# Minibinder substitutions against the adenylyltransferase ThiF

The target is the sulfur carrier protein adenylyltransferase ThiF from a Campylobacterota bacterium.

Target sequence: MIDFDEVSLHNIHRQIAFTMGDEGKNKATLNAKIIEERCPYAKAIAHECDFKTWSEKNIEVDLIIDATDNLPTRGDINTYAKKVNLPWVYGSVEAFHGQVCFIDKSSFNDAFKIVTKTPAGIAAPIVMHIASLQANLALRFLCGMSVKKDMLYYLFFNEDGEMVTQKFGLPSSD

Starting minibinder: MRVLVADDDDGSAAVVALRRRPDENDDDVLDVDLVRGLSSAMVEAIIALPEGLHDYFREQRRQ

All structures and binding outcomes described here are computed, not measured.

## 1. Binder positions 17 and 37

The first step combines p.Ala17Met and p.Gly37Pro. In the binder's first strand, Ala17 rests against target Trp54 and Val61, while loop residue Gly37 grazes target Lys27, Ala28 and Asn31.

The variant is predicted to bind better and becomes the reference. Met17 additionally reaches target Phe51, and Pro37 meets target Gly24 and Lys27. Methionine may fill the aromatic patch more fully and proline may stiffen the loop, but their contributions cannot be separated.

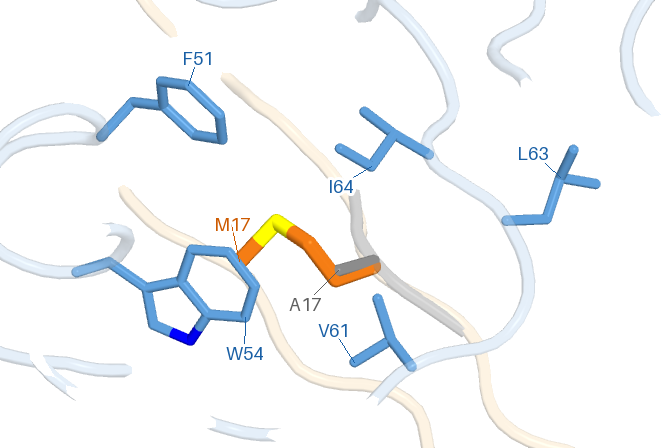
p.Ala17Met near target Phe51, Trp54 and Val61, with the old side chain gray, the new one orange and target residues blue. Throughout, dashed lines are the polar contacts of just the one model drawn; the text counts only contacts that most of the models share.

## 2. Binder positions 15 and 57

This step pairs p.Val15Ile with p.Phe57Leu. Val15, in the first strand, contacts target Phe51 and Ile77; helical Phe57 touches target Cys143.

The pair ranks lower than the reference. Leu57 keeps its partner and Ile15 adds target Thr73, but binder Met17 and Val35 both lose target Phe51. The larger isoleucine may crowd its neighbors.

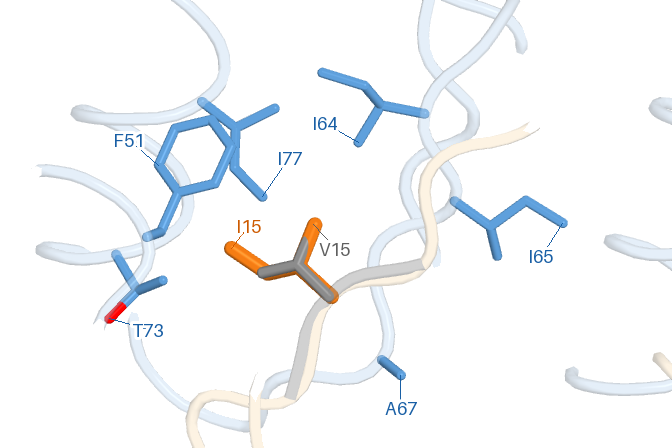
p.Val15Ile among target Phe51, Thr73 and Ile77.

## 3. Binder positions 13, 15 and 53

Here p.Ala13Ser, p.Val15Ile and p.Leu53Met are combined. Loop residue Ala13 touches target Thr73, Val15 meets target Phe51 and Ile77, and helical Leu53 lies against target Leu139, Leu142 and Cys143.

The calculation disfavors this variant. Ser13 hydrogen-bonds to target Thr73, which Ile15 also reaches, while Met53 loses target Leu139. Isoleucine at 15 is a recurring suspect, although it is never tested alone.

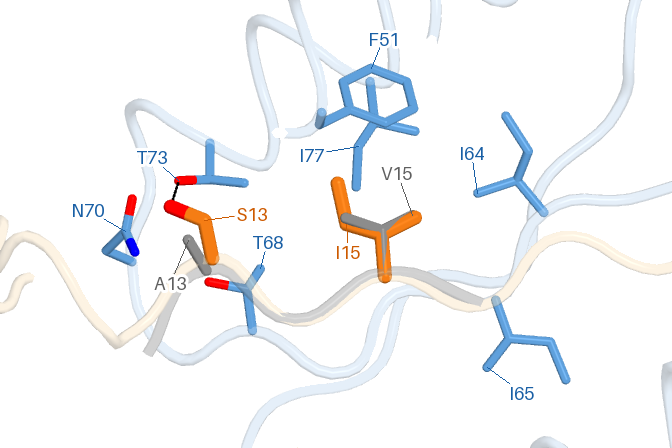
p.Val15Ile and p.Ala13Ser near target Phe51, Thr73 and Ile77.

## 4. Binder positions 38 and 47

The substitutions are p.Leu38Ile and p.Ile47Tyr. Loop residue Leu38 touches target Asn31 and hydrogen-bonds to it through the backbone. Helical Ile47 contacts target Ile35, Arg38 and Cys39.

Predicted binding is far worse, and the binder shifts position. Ile38 preserves the leucine's contacts, whereas Tyr47 loses target Ile35. The bulky ring may fit poorly where an aliphatic side chain meets the target helix.

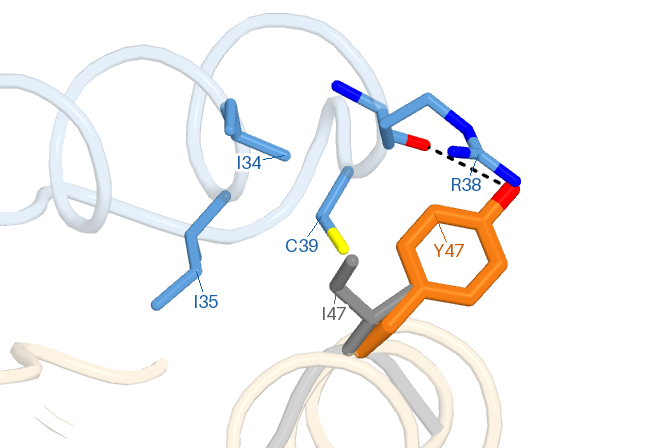
p.Ile47Tyr beside target Ile35, Arg38 and Cys39.

## 5. Binder positions 14 and 34

Next come p.Ala14Arg and p.Leu34Ser. Loop residue Ala14 sits against target Ala67 and forms backbone hydrogen bonds with it and Thr68. Leu34, in the second strand, pairs with target Ile45 and His47 and contacts target Ala28, Ala32 and Ala46.

By the model, this variant is much less likely to bind, and no reliable complex emerges. Arginine may be too large for its site, and serine probably leaves the alanine-lined surface unfilled.

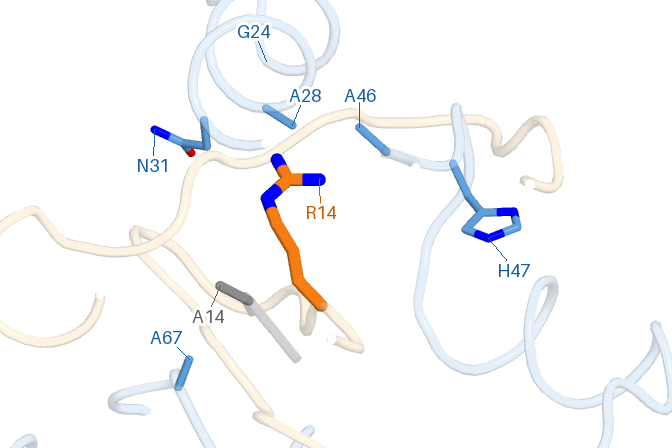
p.Ala14Arg superposed on the reference pose, with target Ala28, Asn31 and Ala67.

## 6. Binder positions 12, 37 and 43

This step introduces p.Ser12Tyr, p.Pro37Arg and p.Val43Thr. The loop backbone at Ser12 hydrogen-bonds to target Thr68, Asp69 and Asn70. Pro37 touches target Gly24 and Lys27, and helical Val43 meets target Asn31.

The combination ranks far lower, with its placement uncertain. Added bulk at 12, lost rigidity at 37 or a polar group at 43 could each contribute.

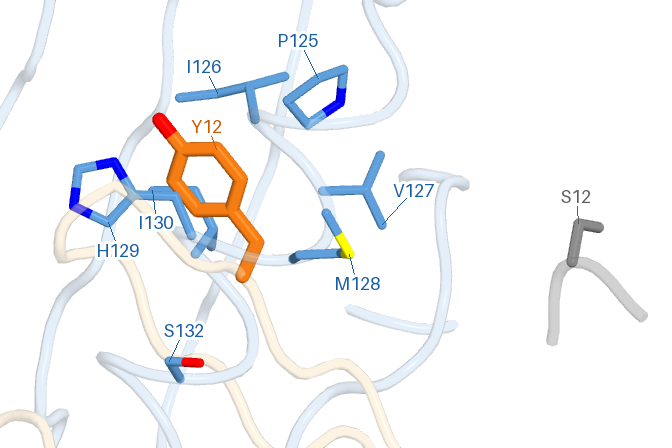
p.Ser12Tyr superposed on the reference pose, with target Pro125, Val127 and Met128.

## 7. Binder positions 7 and 42

Here p.Asp7Phe accompanies p.Met42Ile. Loop residue Asp7 has no lasting target contact, while Met42 extends from the helix to target Ile65, Ala67 and Ala131.

The calculation strongly disfavors the pair and cannot dock it with confidence. Isoleucine is shorter and branches near the backbone, so it may miss the nonpolar site that flexible methionine reaches.

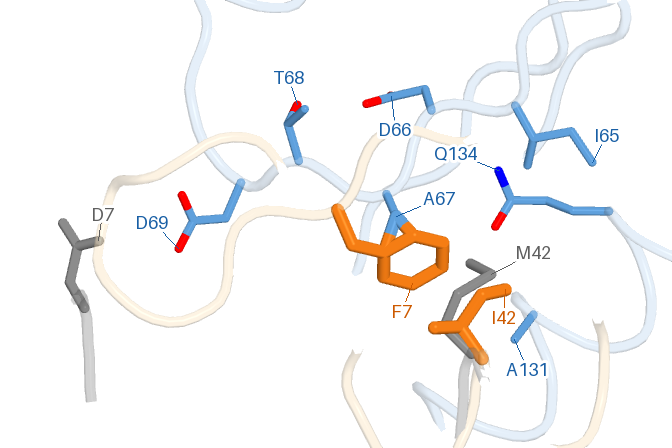
p.Met42Ile and p.Asp7Phe near target Ile65, Ala67 and Ala131.

## 8. Binder positions 2, 21 and 42

The step combines p.Arg2Asp, p.Arg21Asp and p.Met42Ile. Arg2, in the N-terminal loop, brushes target Pro119, Ala120 and Gly121. Strand residue Arg21 lies near the similarly charged target Lys43, and Met42 contacts target Ile65, Ala67 and Ala131.

This variant is predicted to bind far worse and has no dependable pose. Any relief of charge repulsion at 21 is evidently insufficient. The result adds to the suspicion on Ile42 without isolating it.

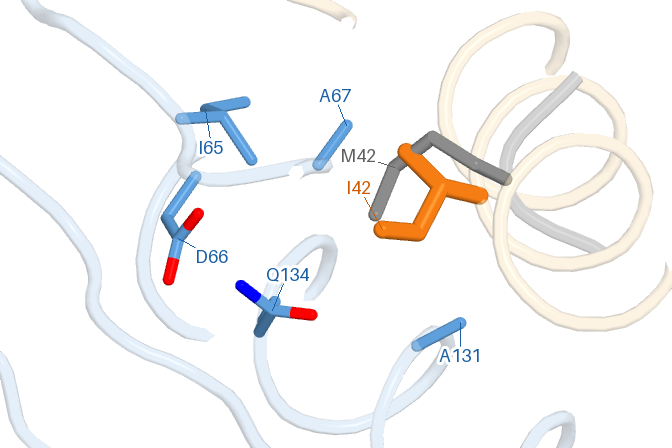
p.Met42Ile among target Ile65, Ala67 and Ala131.

## 9. Binder positions 15, 35 and 36

The substitutions are p.Val15Trp, p.Val35Glu and p.Arg36Leu. Val15 contacts target Phe51 and Ile77. Val35, in the second strand, meets target Cys49, Asp50, Phe51 and Trp54, and loop residue Arg36 touches target Asp50.

Binding is much less likely by the model, which finds no convincing arrangement. Tryptophan may overfill its site, while the other changes add negative charge and remove positive charge beside target Asp50.

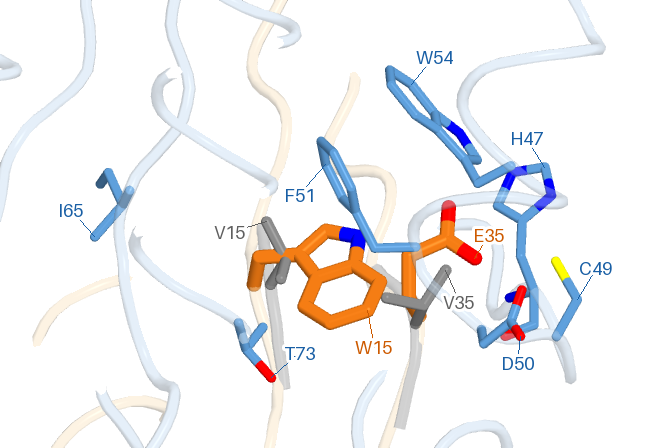
p.Val15Trp and p.Val35Glu around target Asp50, Phe51 and Trp54.

## 10. Binder positions 2, 37 and 56

This step brings together p.Arg2Ala, p.Pro37Val and p.Tyr56His. Arg2 skims target Pro119 to Gly121, Pro37 touches target Gly24 and Lys27, and helical Tyr56 rests on target Cys143 and Met145.

The variant falls far lower in the ranking, without a trustworthy pose. Losing proline may loosen the loop, and the more polar histidine may suit its sulfur-containing partners less well.

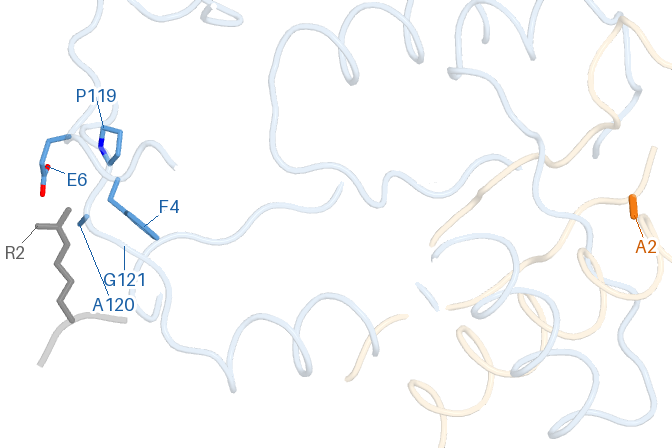
p.Arg2Ala superposed on the reference pose, with target Pro119, Ala120 and Gly121.

## 11. Binder positions 21 and 32

Next, p.Arg21Gln is paired with p.Val32Tyr. Arg21 sits near target Lys43. Val32, in the second strand, pairs through its backbone with target Lys43 and Ile45 and touches target Ala44.

The pair is strongly disfavored by the calculation. Gln21 makes no persistent contact, and Tyr32 keeps the pairing while adding target Ile35 and Ala42. However, the binder moves, and its Ser12 loses hydrogen bonds to target Asp69 and Asn70. The ring may gain local contacts at the expense of overall fit.

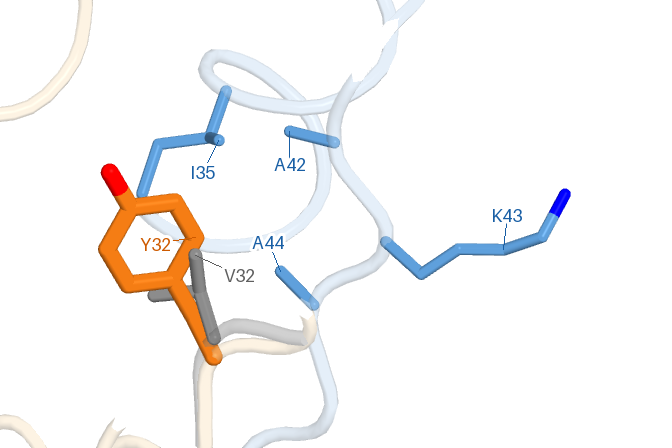
p.Val32Tyr beside target Ile35, Ala42 and Ala44.

## 12. Binder positions 3, 13 and 56

Here the substitutions are p.Val3Ile, p.Ala13Asp and p.Tyr56Phe. Loop residue Val3 forms backbone hydrogen bonding with target Ile122, Ala13 touches target Thr73, and Tyr56 contacts target Cys143 and Met145.

The ranking is essentially unchanged, and the reference stays. Ile3 exchanges the backbone interaction for contact with target Phe112, while Asp13 only grazes the target. Phe56 keeps the tyrosine's partners, suggesting that the hydroxyl is dispensable.

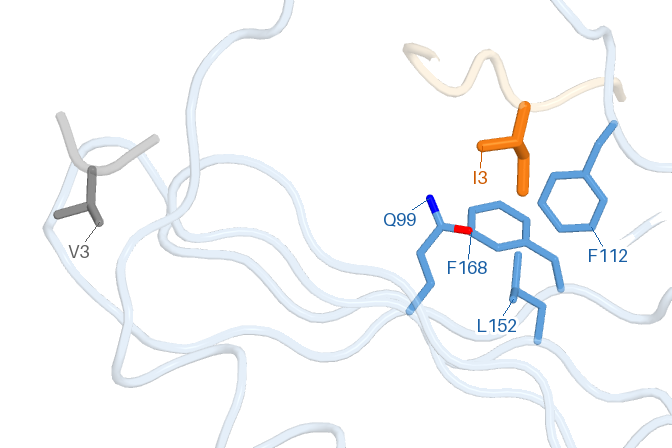
p.Val3Ile near target Phe112, Leu152 and Phe168, with the earlier binder superposed on the variant's pose.

## 13. Binder positions 32 and 43

This step tests p.Val32Gln with p.Val43Asn. Val32 pairs with target Lys43 and Ile45 and touches target Ala44; Val43 meets target Asn31.

The variant is predicted to bind much worse, and its position is unresolved. Both substitutions replace a compact hydrophobic group with a polar amide, and losing valine at 32 may also weaken the strand.

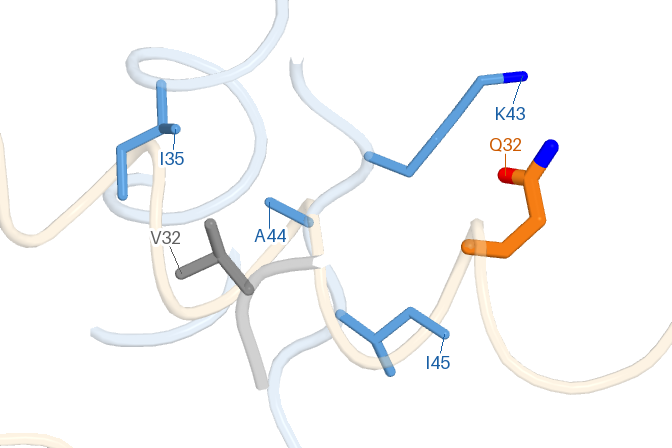
p.Val32Gln superposed on the reference pose, with target Lys43, Ala44 and Ile45.

## 14. Binder positions 52 and 57

Both p.Gly52Ala and p.Phe57Ile lie in the helix. Gly52 makes marginal contact with target Leu139, and Phe57 touches target Cys143.

The model finds binding about equally likely, so neither is retained. Ala52 settles against target Leu139 and Ile57 keeps target Cys143, while binder Leu49 loses target Ala138. Small gains and losses may cancel, and position 57 does not appear to require a ring.

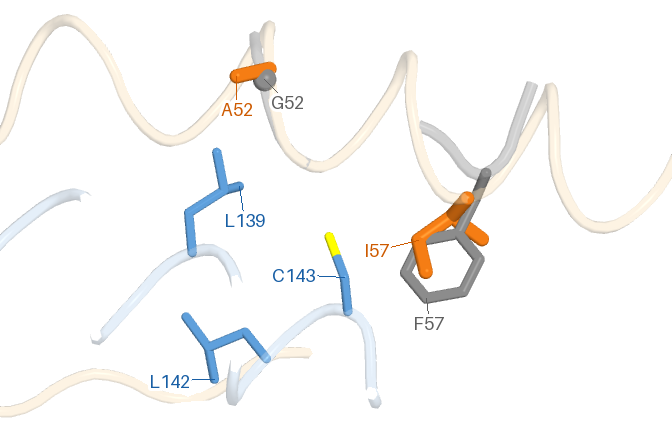
p.Phe57Ile and p.Gly52Ala beside target Leu139, Leu142 and Cys143.

## 15. Binder positions 30 and 53

The step pairs p.Leu30Ser with p.Leu53Phe. The backbone of Leu30, in the second strand, hydrogen-bonds to target Tyr41 and Lys43. Leu53 contacts target Leu139, Leu142 and Cys143.

This variant ranks far lower and yields no credible complex. Serine may destabilize the strand, or phenylalanine may fit the target helix less well than leucine.

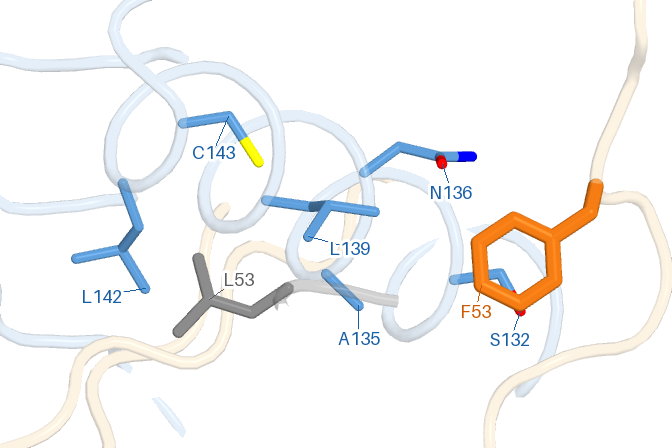
p.Leu53Phe superposed on the reference pose, with target Leu139, Leu142 and Cys143.

## 16. Binder positions 21, 49 and 56

The substitutions are p.Arg21His, p.Leu49Trp and p.Tyr56Phe. Arg21 neighbors target Lys43, helical Leu49 contacts target Ala135, Ala138 and Leu139, and Tyr56 meets target Cys143 and Met145.

The calculation heavily disfavors the set, leaving the pose uncertain. Phe56 is tolerated in step 12, which points toward the other changes. Tryptophan may be too large between the helices, although every variant lacking Arg21 also fares poorly.

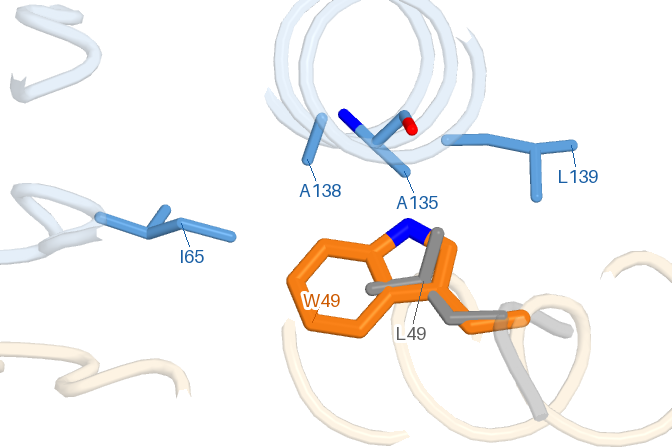
p.Leu49Trp among target Ala135, Ala138 and Leu139.

## 17. Binder positions 3, 16 and 50

This step combines p.Val3Pro, p.Val16Ala and p.Pro50Ala. The backbones of Val3 and first-strand Val16 hydrogen-bond to target Ile122 and Ile65, respectively. Helical Pro50 contacts target Cys39, Tyr41 and Ala42.

The variant is predicted to bind better and becomes the reference. Pro3 now meets target Leu71 and Phe112, and binder Leu4 gains target Gln99. Ala16 preserves the pairing, while Ala50 only brushes the proline's former partners. A better seated N-terminus or a more regular helix could explain the gain, but no substitution is isolated.

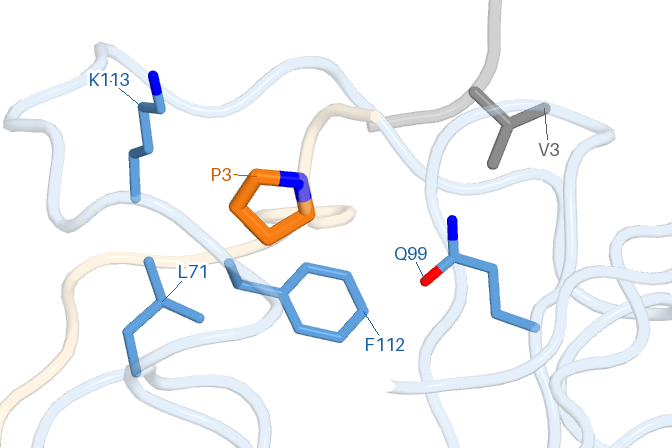
p.Val3Pro near target Leu71 and Phe112, with the earlier binder superposed on the variant's pose.

## 18. Binder positions 13 and 51

Here p.Ala13Ser joins p.Glu51Gln. Ala13 touches target Thr73, and helical Glu51 lightly contacts target Arg38, Cys39 and Tyr41.

The pair ranks about level with the reference and is not kept. Ser13 hydrogen-bonds to target Asn70, and Gln51 rests against target Tyr41. These polar contacts may do little more than replace interactions with water.

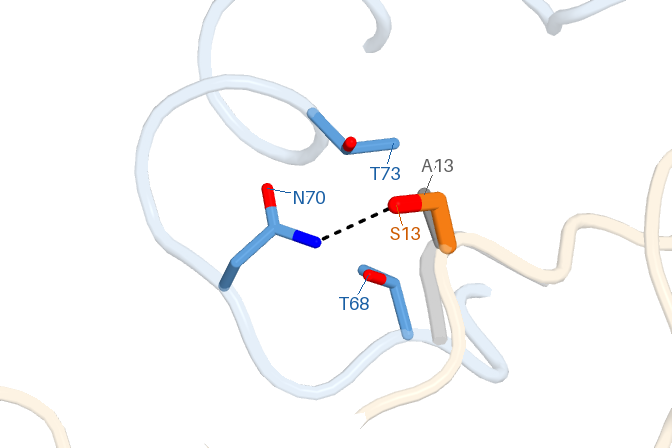
p.Ala13Ser near target Thr68, Asn70 and Thr73.

## The best design and what the target favors

The best design is the step 17 variant, carrying p.Val3Pro, p.Val16Ala, p.Ala17Met, p.Gly37Pro and p.Pro50Ala. It ranks far higher than the starting binder, and its interface is predicted with confidence.

Final sequence: MRPLVADDDDGSAAVAMLRRRPDENDDDVLDVDLVRPLSSAMVEAIIALAEGLHDYFREQRRQ

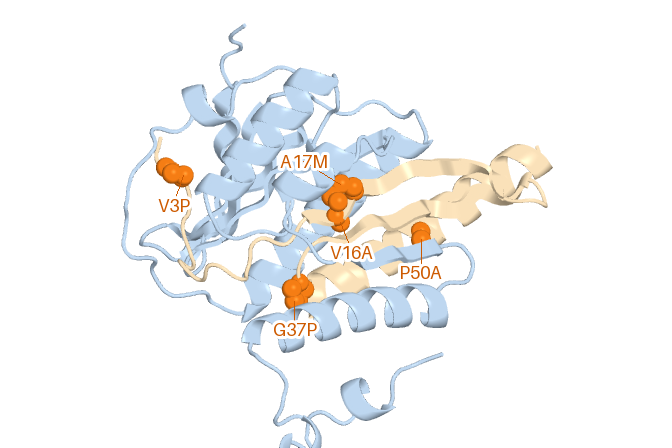
The final complex, with the target pale blue, the binder pale orange and side chains that differ from the start as orange spheres.

The predictions favor a binder whose strands pair with the target backbone, positions 14 to 18 along target Asp62 to Thr68 and positions 30 to 34 along target Tyr41 to His47. Binder Val15, Met17 and Val35 supply closely sized hydrophobic groups around target Phe51, while Val32 and Leu34 cover small alanine side chains on the target.

In the binder helix, the calculations favor flexible Met42, aliphatic Ile47, Leu49 and Leu53, and an aromatic residue at 56. The preferred loops carry Pro37 against target Lys27 and Pro3 against target Phe112, with binder Leu4 contacting the target strands around Val93 and Gln99. Binder positions 13 and 57 appear more permissive.

The predictions disfavor variants with larger side chains at binder positions 14, 15, 32, 47 or 49, polar replacements at 32, 34, 35 or 43, isoleucine at 42, or loss of Arg21 or Pro37. Because every step changes several residues together, these preferences remain inferences from combinations.